# Designing a minibinder against an ECF sigma factor

The chemical problem at this site was to cover greasy helical surfaces while accommodating the charged and polar groups among them. The target was an RNA polymerase sigma-70 factor of the ECF subfamily from Nesterenkonia, possibly a single domain of it, and the binder had 71 residues. All structures and binding changes here were computational predictions, not observations.

Target sequence: MQVLSYRGVERMRDQADASFDISDAFEKNAEPLFAFALNALGDRSVAEDCVEETFVRAGHDRDGYTAQDGAGRTWLFSIMRNIVTDQLRARAGRVAPAQRETAEWESRSAIEDRLMEERLDLYEALSGLISEHREVIAAVQIEGITYQQLSERTGVGVGTLRTRMYNGLRCLQQALERKGPS

Starting binder: MSKKRKKYKKKAKKLLKQLEKLRKEGKVPPKDFIVQKMFITSVAQYDPDGDLEELEEFLKNFEKYLKKLEK

The predicted pose of the binder on its target:
């Protein structure tokens, strides 16, 4: 009878450190991952499930996670992109049964993959914003409410929300320009 | 609402339509389209009581940006 499996011992040491890092990664990344999934899928409940699944997969395959600049975030978004792609494929299967030629599906999938990459860059850039910028952008641009409605919800003055939006969008633009199309 | 504000909101809607047209023509990089649409809608659609001088300056700069894209 084995006291400990060799895999279990190795995982216990690394998993203790990775588990602690995963909690920090969740606090920093759950909101932008949710915005990505919500924007792609249009369903809040499904988007929440996608965020949970992302972190379940991240915890299961911890070797891909690092605390270094950008690597862990990029990795988390790659997991989320795969989950969202699977959801979109499942929706296309229900609406367009697999009676179509593979070439048509590959061509359409390639277009959707390009759009996903562009949205991923956007959401990575959003993840680099301070929370007050992300919150106003998400509420106004994703939820689609006015500054007055957001002011009533949060107790933050409309003037402050305008400044946060303007500054947040400038930061977002600068982050996207560094990544560049070319 | 003042006459100036109505004029600027009408211009913002026109510029938004121009941005969308250029997008359909493939003249707007996808990353630029999303951010620029967020800028124009945050001013014109979601901020009915914004500062008129800032709105005027924004609209002039936005129009200049669109003219660069038409080339």
């Amino acid at each position: 009878m084995q006291v400990l499996s060799y895999r279990g011992v190795e995982r216990m040491r690394d998993q203790a450190d990775a588990s602690f890092d995963i909690s920090d990664a969740f606090e920093k990344n759950a909101e932008p991952l949710f915005a990505f999934a919500l924007n792609a899928l249009g369903d809040r409940s499904v988007a929440e499930d996608c965020v949970e699944e992302t972190f379940v997969r991240a915890g299961h395959d911890r070797d891909g996670y690092t605390a270094q600049d950008g690597a862990g975030r990029t990795w988390l978004f790659s997991i989320m992109r795969n989950i969202v792609t699977d959801q979109l494929r499942a929706r296309a299967g229900r609406v367009a049964p697999a009676q179509r030629e593979t070439a048509e599906w590959e061509s359409r999938s390639a277009i959707e993959d390009r759009l996903m990459e562009e949205r991923l860059d956007l959401y990575e850039a959003l993840s680099g914003l301070i929370s007050e910028h992300r919150e106003v952008i998400a509420a106004v641009q994703i939820e689609g409410i006015t500054y007055q409605q957001l002011s009533e919800r949060t107790g933050v003055g409309v003037g402050t929300l305008r400044t946060r939006m303007y500054n947040g969008l400038r930061c977002l633009q600068q982050a996207l320009e560094r990544k560049g199309p070319s | 609402m003042s006459k100036k504000r109505k004029k600027y909101k009408k211009k913002a809607k026109k510029l938004l339509k121009q941005l969308e047209k250029l997008r359909k023509e493939g003249k707007v990089p996808p990353k630029d389209f999303i951010v620029q649409k967020m800028f124009i809608t945050s001013v014109a659609q979601y901020d009915p009581d914004g500062d008129l001088e800032e709105l005027e300056e924004f609209l002039k700069n936005f129009e200049k940006y669109l003219k660069k894209l038409e080339k």

Residues numbered above 100 belong to the target. Initially, the binder's second helix laid Ile34, Val35, Met38 and Phe39 against target leucines. Lys31 formed a salt bridge with Asp121, and the loop residue Asp47 formed one with Arg162. Each step modified the running best and was compared with it.

Step 1. Arg23 to Leu, in the binder's first helix, was combined with Val35 to Phe in the second. Arg23 had no stable contact, while Val35 touched the target's Leu172 and Gln173. The pair came out ahead in the prediction and became the running best. The binder shifted: Leu23 met Leu115, Phe35 lay against Leu169, Gln173 and Leu176, and Lys31 gained contact with Glu118 and a hydrogen bond to the backbone of Leu176. Phe39 left Arg170, and Tyr46 left Val140. Covering more nonpolar surface probably helped, though neither substitution could be credited separately.

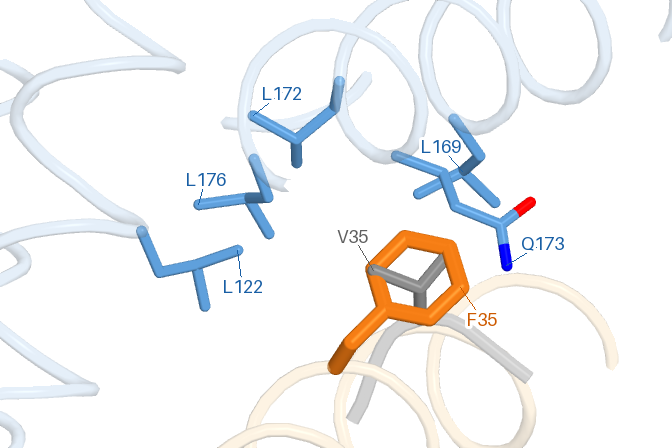
Val35 to Phe, with the old side chain in gray, the new one in orange and target residues, including Leu169, Gln173 and Leu176, in blue. Dashes in these pictures mark polar contacts in a single prediction; the text counts only contacts that most of the models share.

Step 2. Leu23 to Tyr altered the residue resting on the target's Leu115. The variant ranked far worse and was discarded. The model could not place it reliably, so its contacts were unknown, but a large, rigid ring may have fitted poorly where leucine had sat.

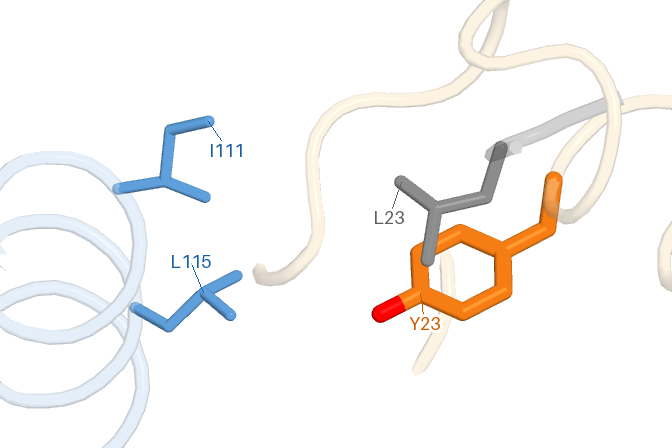
Leu23 to Tyr beside the target's Ile111 and Leu115.

Step 3. Leu23 to Val shortened the side chain facing Leu115, and Phe35 to Lys replaced the ring against Leu169, Gln173 and Leu176. The calculation strongly disfavored the pair, which was dropped. No dependable binding mode emerged. Valine may have lacked reach, or lysine may have brought a charge among leucines, where nothing could replace its surrounding water.

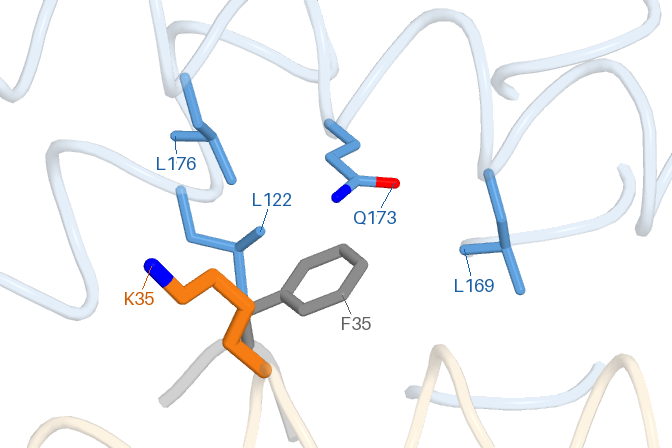
Phe35 to Lys near the target's Leu169, Gln173 and Leu176.

Step 4. Phe33 to Val and Phe35 to Glu exchanged two rings on the second helix, one touching Leu115 and the other Leu169, Gln173 and Leu176. This was predicted to be highly damaging and was not kept. The binder's position became uncertain. Both changes gave up nonpolar surface, and a carboxylate is costly to bury, so either could have been responsible.

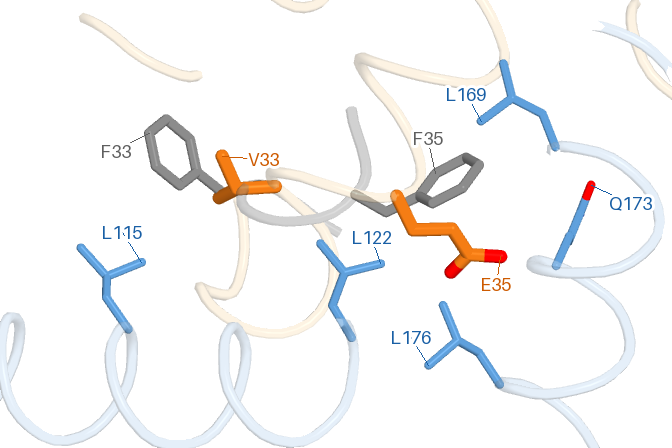
Phe35 to Glu and Phe33 to Val, with the target's Leu115, Leu169 and Leu176.

Step 5. Phe35 to Arg revisited the Leu169 and Leu176 patch, alongside Asp47 to Glu at a residue that now only grazed Tyr147. The design fell far behind in the prediction and was set aside, with no trustworthy placement. Charges of either sign at position 35 had now accompanied large losses, suggesting a nonpolar preference, although each had come with a second substitution.

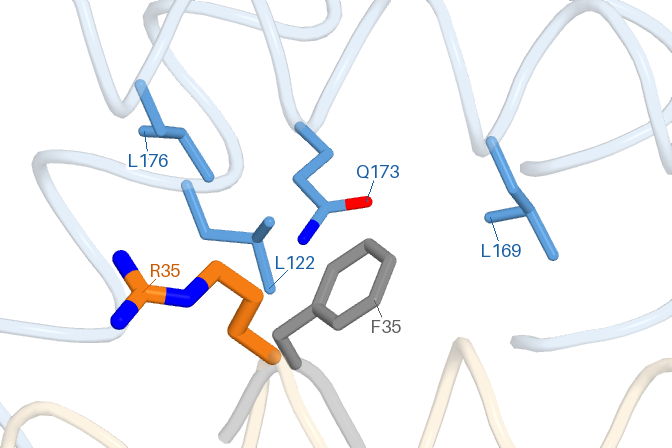
Phe35 to Arg near the target's Leu122, Leu169 and Leu176.

Step 6. Met38 to Glu was paired with Phe39 to Ile. In the middle of the second helix, Met38 nestled against Leu122, Tyr123, Gln141 and Leu169, while Phe39 touched Leu169. By the model, the variant was much less likely to bind, and it was rejected. Its complex was poorly defined. Putting a charge into methionine's largely greasy surroundings seemed the likelier cause, but the isoleucine was not tested alone.

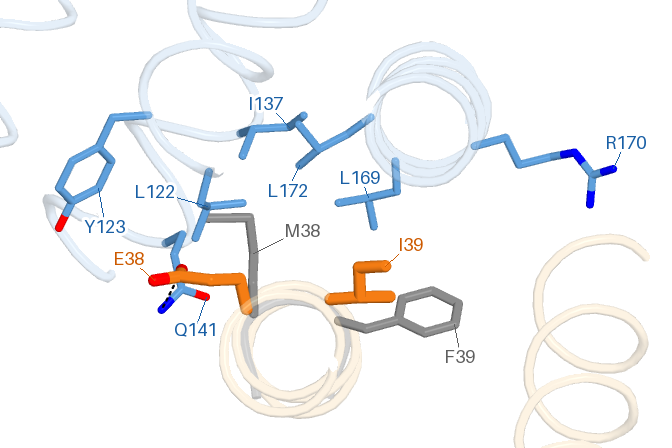
Met38 to Glu and Phe39 to Ile, with the target's Leu122, Tyr123, Gln141 and Leu169.

Step 7. Phe33 to Met changed a contact with Leu115, and Gln45 to Ala trimmed a residue lying against Val140 and Gly144, near the second helix's far end. The pair ranked much worse and went no further. No reliable contacts could be read. Flexible methionine may have covered Leu115 less well than a ring, or alanine may have left a gap.

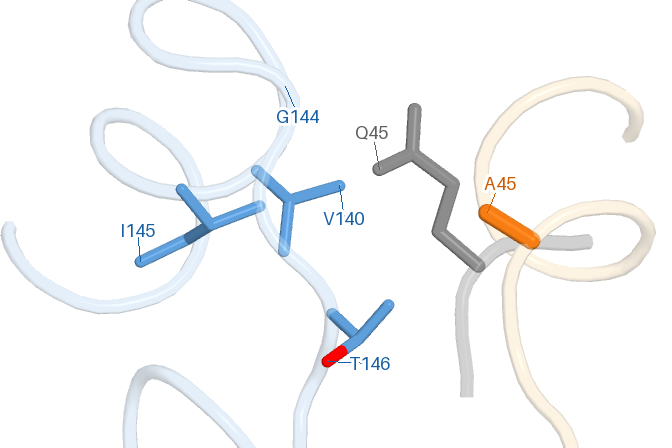
Gln45 to Ala, overlaid on the earlier design's pose, near the target's Val140 and Gly144.

Step 8. Lys31 to Ala truncated a side chain, early in the second helix, that touched Glu118 and Leu176 and hydrogen-bonded to the latter's backbone. This single change was predicted to be severely damaging, and lysine stayed. The model found no convincing arrangement, plausibly because a methyl group offered neither the reach, the hydrogen bond nor a positive charge beside the target's acids.

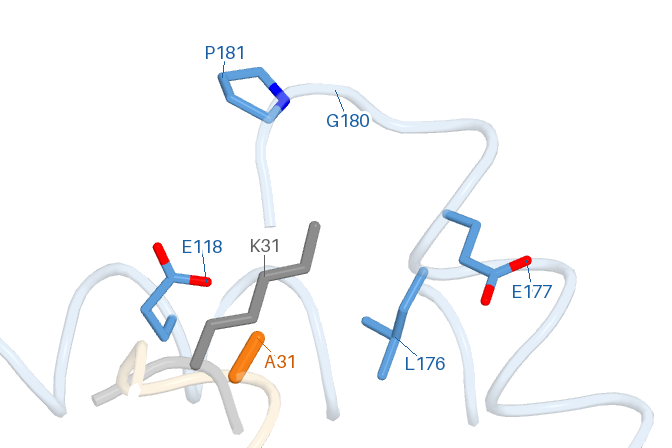
Lys31 to Ala among the target's Glu118, Leu176 and Glu177.

Step 9. Leu23 to Ala cut back the contact with Leu115, while Tyr46 to Phe removed the hydroxyl from a second-helix ring touching Tyr147. The calculation heavily disfavored the combination, leaving the running best unchanged. The docking was unreliable. Losing leucine's bulk was a reasonable explanation, though a role for the hydroxyl could not be excluded.

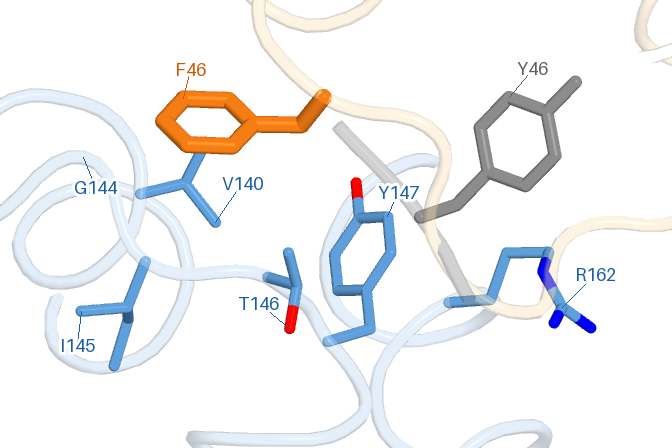
Tyr46 to Phe, overlaid on the earlier design's pose, near the target's Val140, Tyr147 and Arg162.

Step 10. Leu23 to Arg restored the original residue opposite Leu115, and Gln45 to His put a ring beside Val140 and Gly144. The variant came out far behind in the prediction and was abandoned. It could not be positioned with confidence. Arginine had been compatible with the starting complex, so it may simply have forfeited leucine's contribution; histidine's share remained unknown.

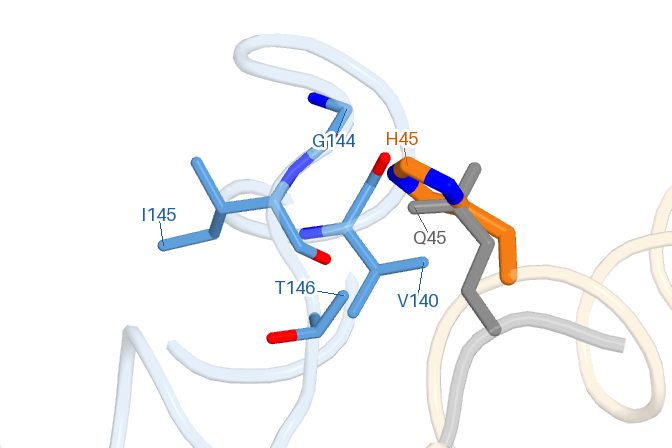
Gln45 to His, overlaid on the earlier design's pose, beside the target's Val140, Gly144 and Thr146.

Step 11. Lys31 to His replaced the link to Glu118 and Leu176, together with Gln45 to His at the Val140 and Gly144 contact. The model judged binding far less likely, and neither was retained. No credible complex resulted. Histidine, shorter than lysine and mostly neutral, may have served poorly at position 31, but the two effects were inseparable.

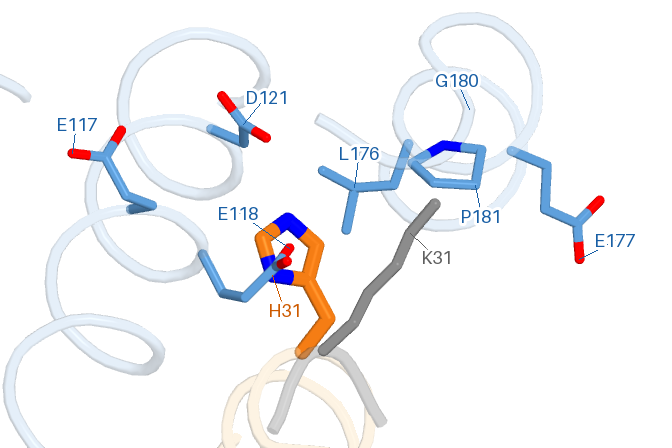
Lys31 to His near the target's Glu118, Asp121 and Leu176.

Step 12. Lys31 to Arg was made alone, at the residue touching Glu118 and bonding to Leu176's backbone. It was predicted to be strongly advantageous and became the running best. Arg31 preserved those contacts and added a salt bridge to Glu118. Elsewhere, Phe35 gained Leu122 and Tyr46 gained Val140 and Gly144, while Ile34 lost Leu122, Met38 lost Tyr123 and Ser42 lost Met165. Arginine's broad guanidinium group probably engaged the acid and the backbone together more readily than lysine's single amine.

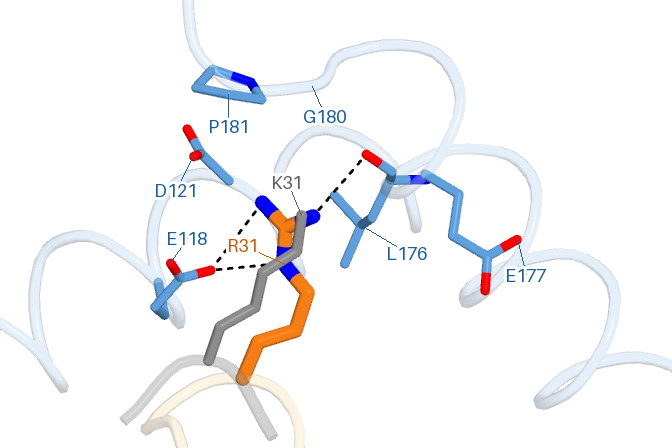
Lys31 to Arg with the target's Glu118, Asp121 and Leu176.

Step 13. Glu53 to Asp shortened a third-helix residue that had no lasting contact with the target. The change was predicted to be tolerated, ranking about level, and was not adopted. Aspartate made no stable contact either, consistent with a conservative exchange away from the interface.

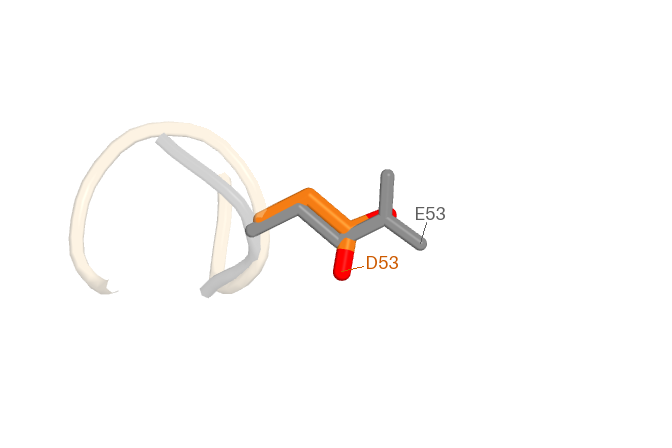
Glu53 to Asp, with no target residue close enough to be drawn.

Step 14. Arg31 to Ile replaced the residue bonded to Glu118 and Leu176, and Asp49 to Tyr enlarged a loop residue that brushed Gln148 and Arg162. The pair ranked far worse and was discarded, its binding mode unresolved. Isoleucine's side chain could form neither of arginine's polar bonds, echoing the alanine result, although tyrosine might also have interfered.

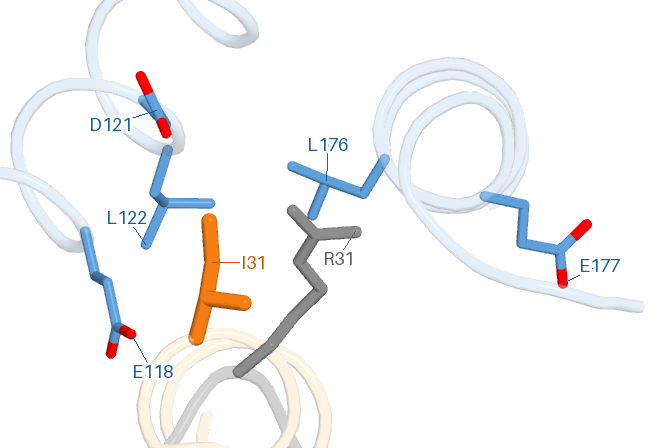
Arg31 to Ile near the target's Glu118, Asp121 and Leu176.

Step 15. Phe39 to Arg replaced a ring touching Leu169 and Gln173, and Glu53 to Asp returned at its noncontacting position. The calculation favored this design, which became the running best. Neither new residue held a steady target contact, and Phe35 lost Leu122. Since Asp53 alone had changed little, Arg39 probably accounted for the gain, but the contacts did not explain it.

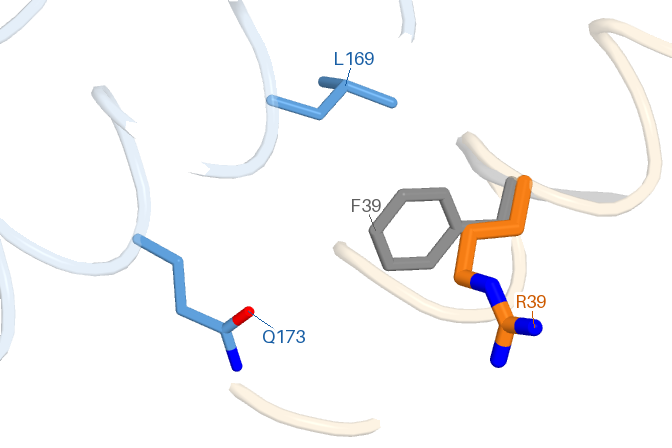
Phe39 to Arg near the target's Leu169 and Gln173.

That design was the best overall, with a confidently modelled interface and a predicted ranking far above the start. It carried Leu23, Arg31, Phe35, Arg39 and Asp53.

Final binder: MSKKRKKYKKKAKKLLKQLEKLLKEGKVPPRDFIFQKMRITSVAQYDPDGDLDELEEFLKNFEKYLKKLEK

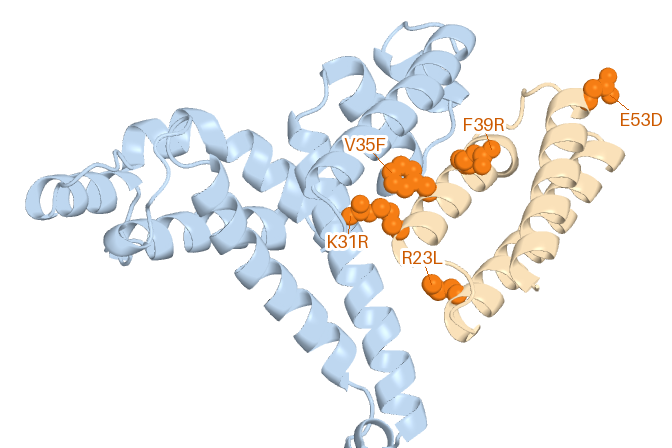
The final complex, with the target in pale blue, the binder in pale orange and side chains differing from the start as orange spheres.

The predictions favored a largely nonpolar binder face with precisely placed polar groups. Leu23, Phe33 and Ile34 covered the target's Leu115, Phe35 spanned Leu169, Leu172 and Leu176, and Met38 met Leu122 and Leu169. The clearest single preference was a long, positive side chain at position 31, ideally arginine, which finally bridged Glu118 and Asp121 while bonding to Leu176's backbone. Farther along, the modelled interface had Thr41, Ser42 and Met38's backbone hydrogen-bonding to Gln141, Tyr46 pairing backbones with Tyr147, and Asp47 forming a salt bridge with Arg162. Position 39 did not need a ring.

The calculations argued against alanine at 31 and tyrosine at 23. Less certainly, because the evidence came from paired substitutions, they also disfavored charges at 35 or 38, histidine or isoleucine at 31, small or charged residues at 23, and replacing Phe33 or Gln45.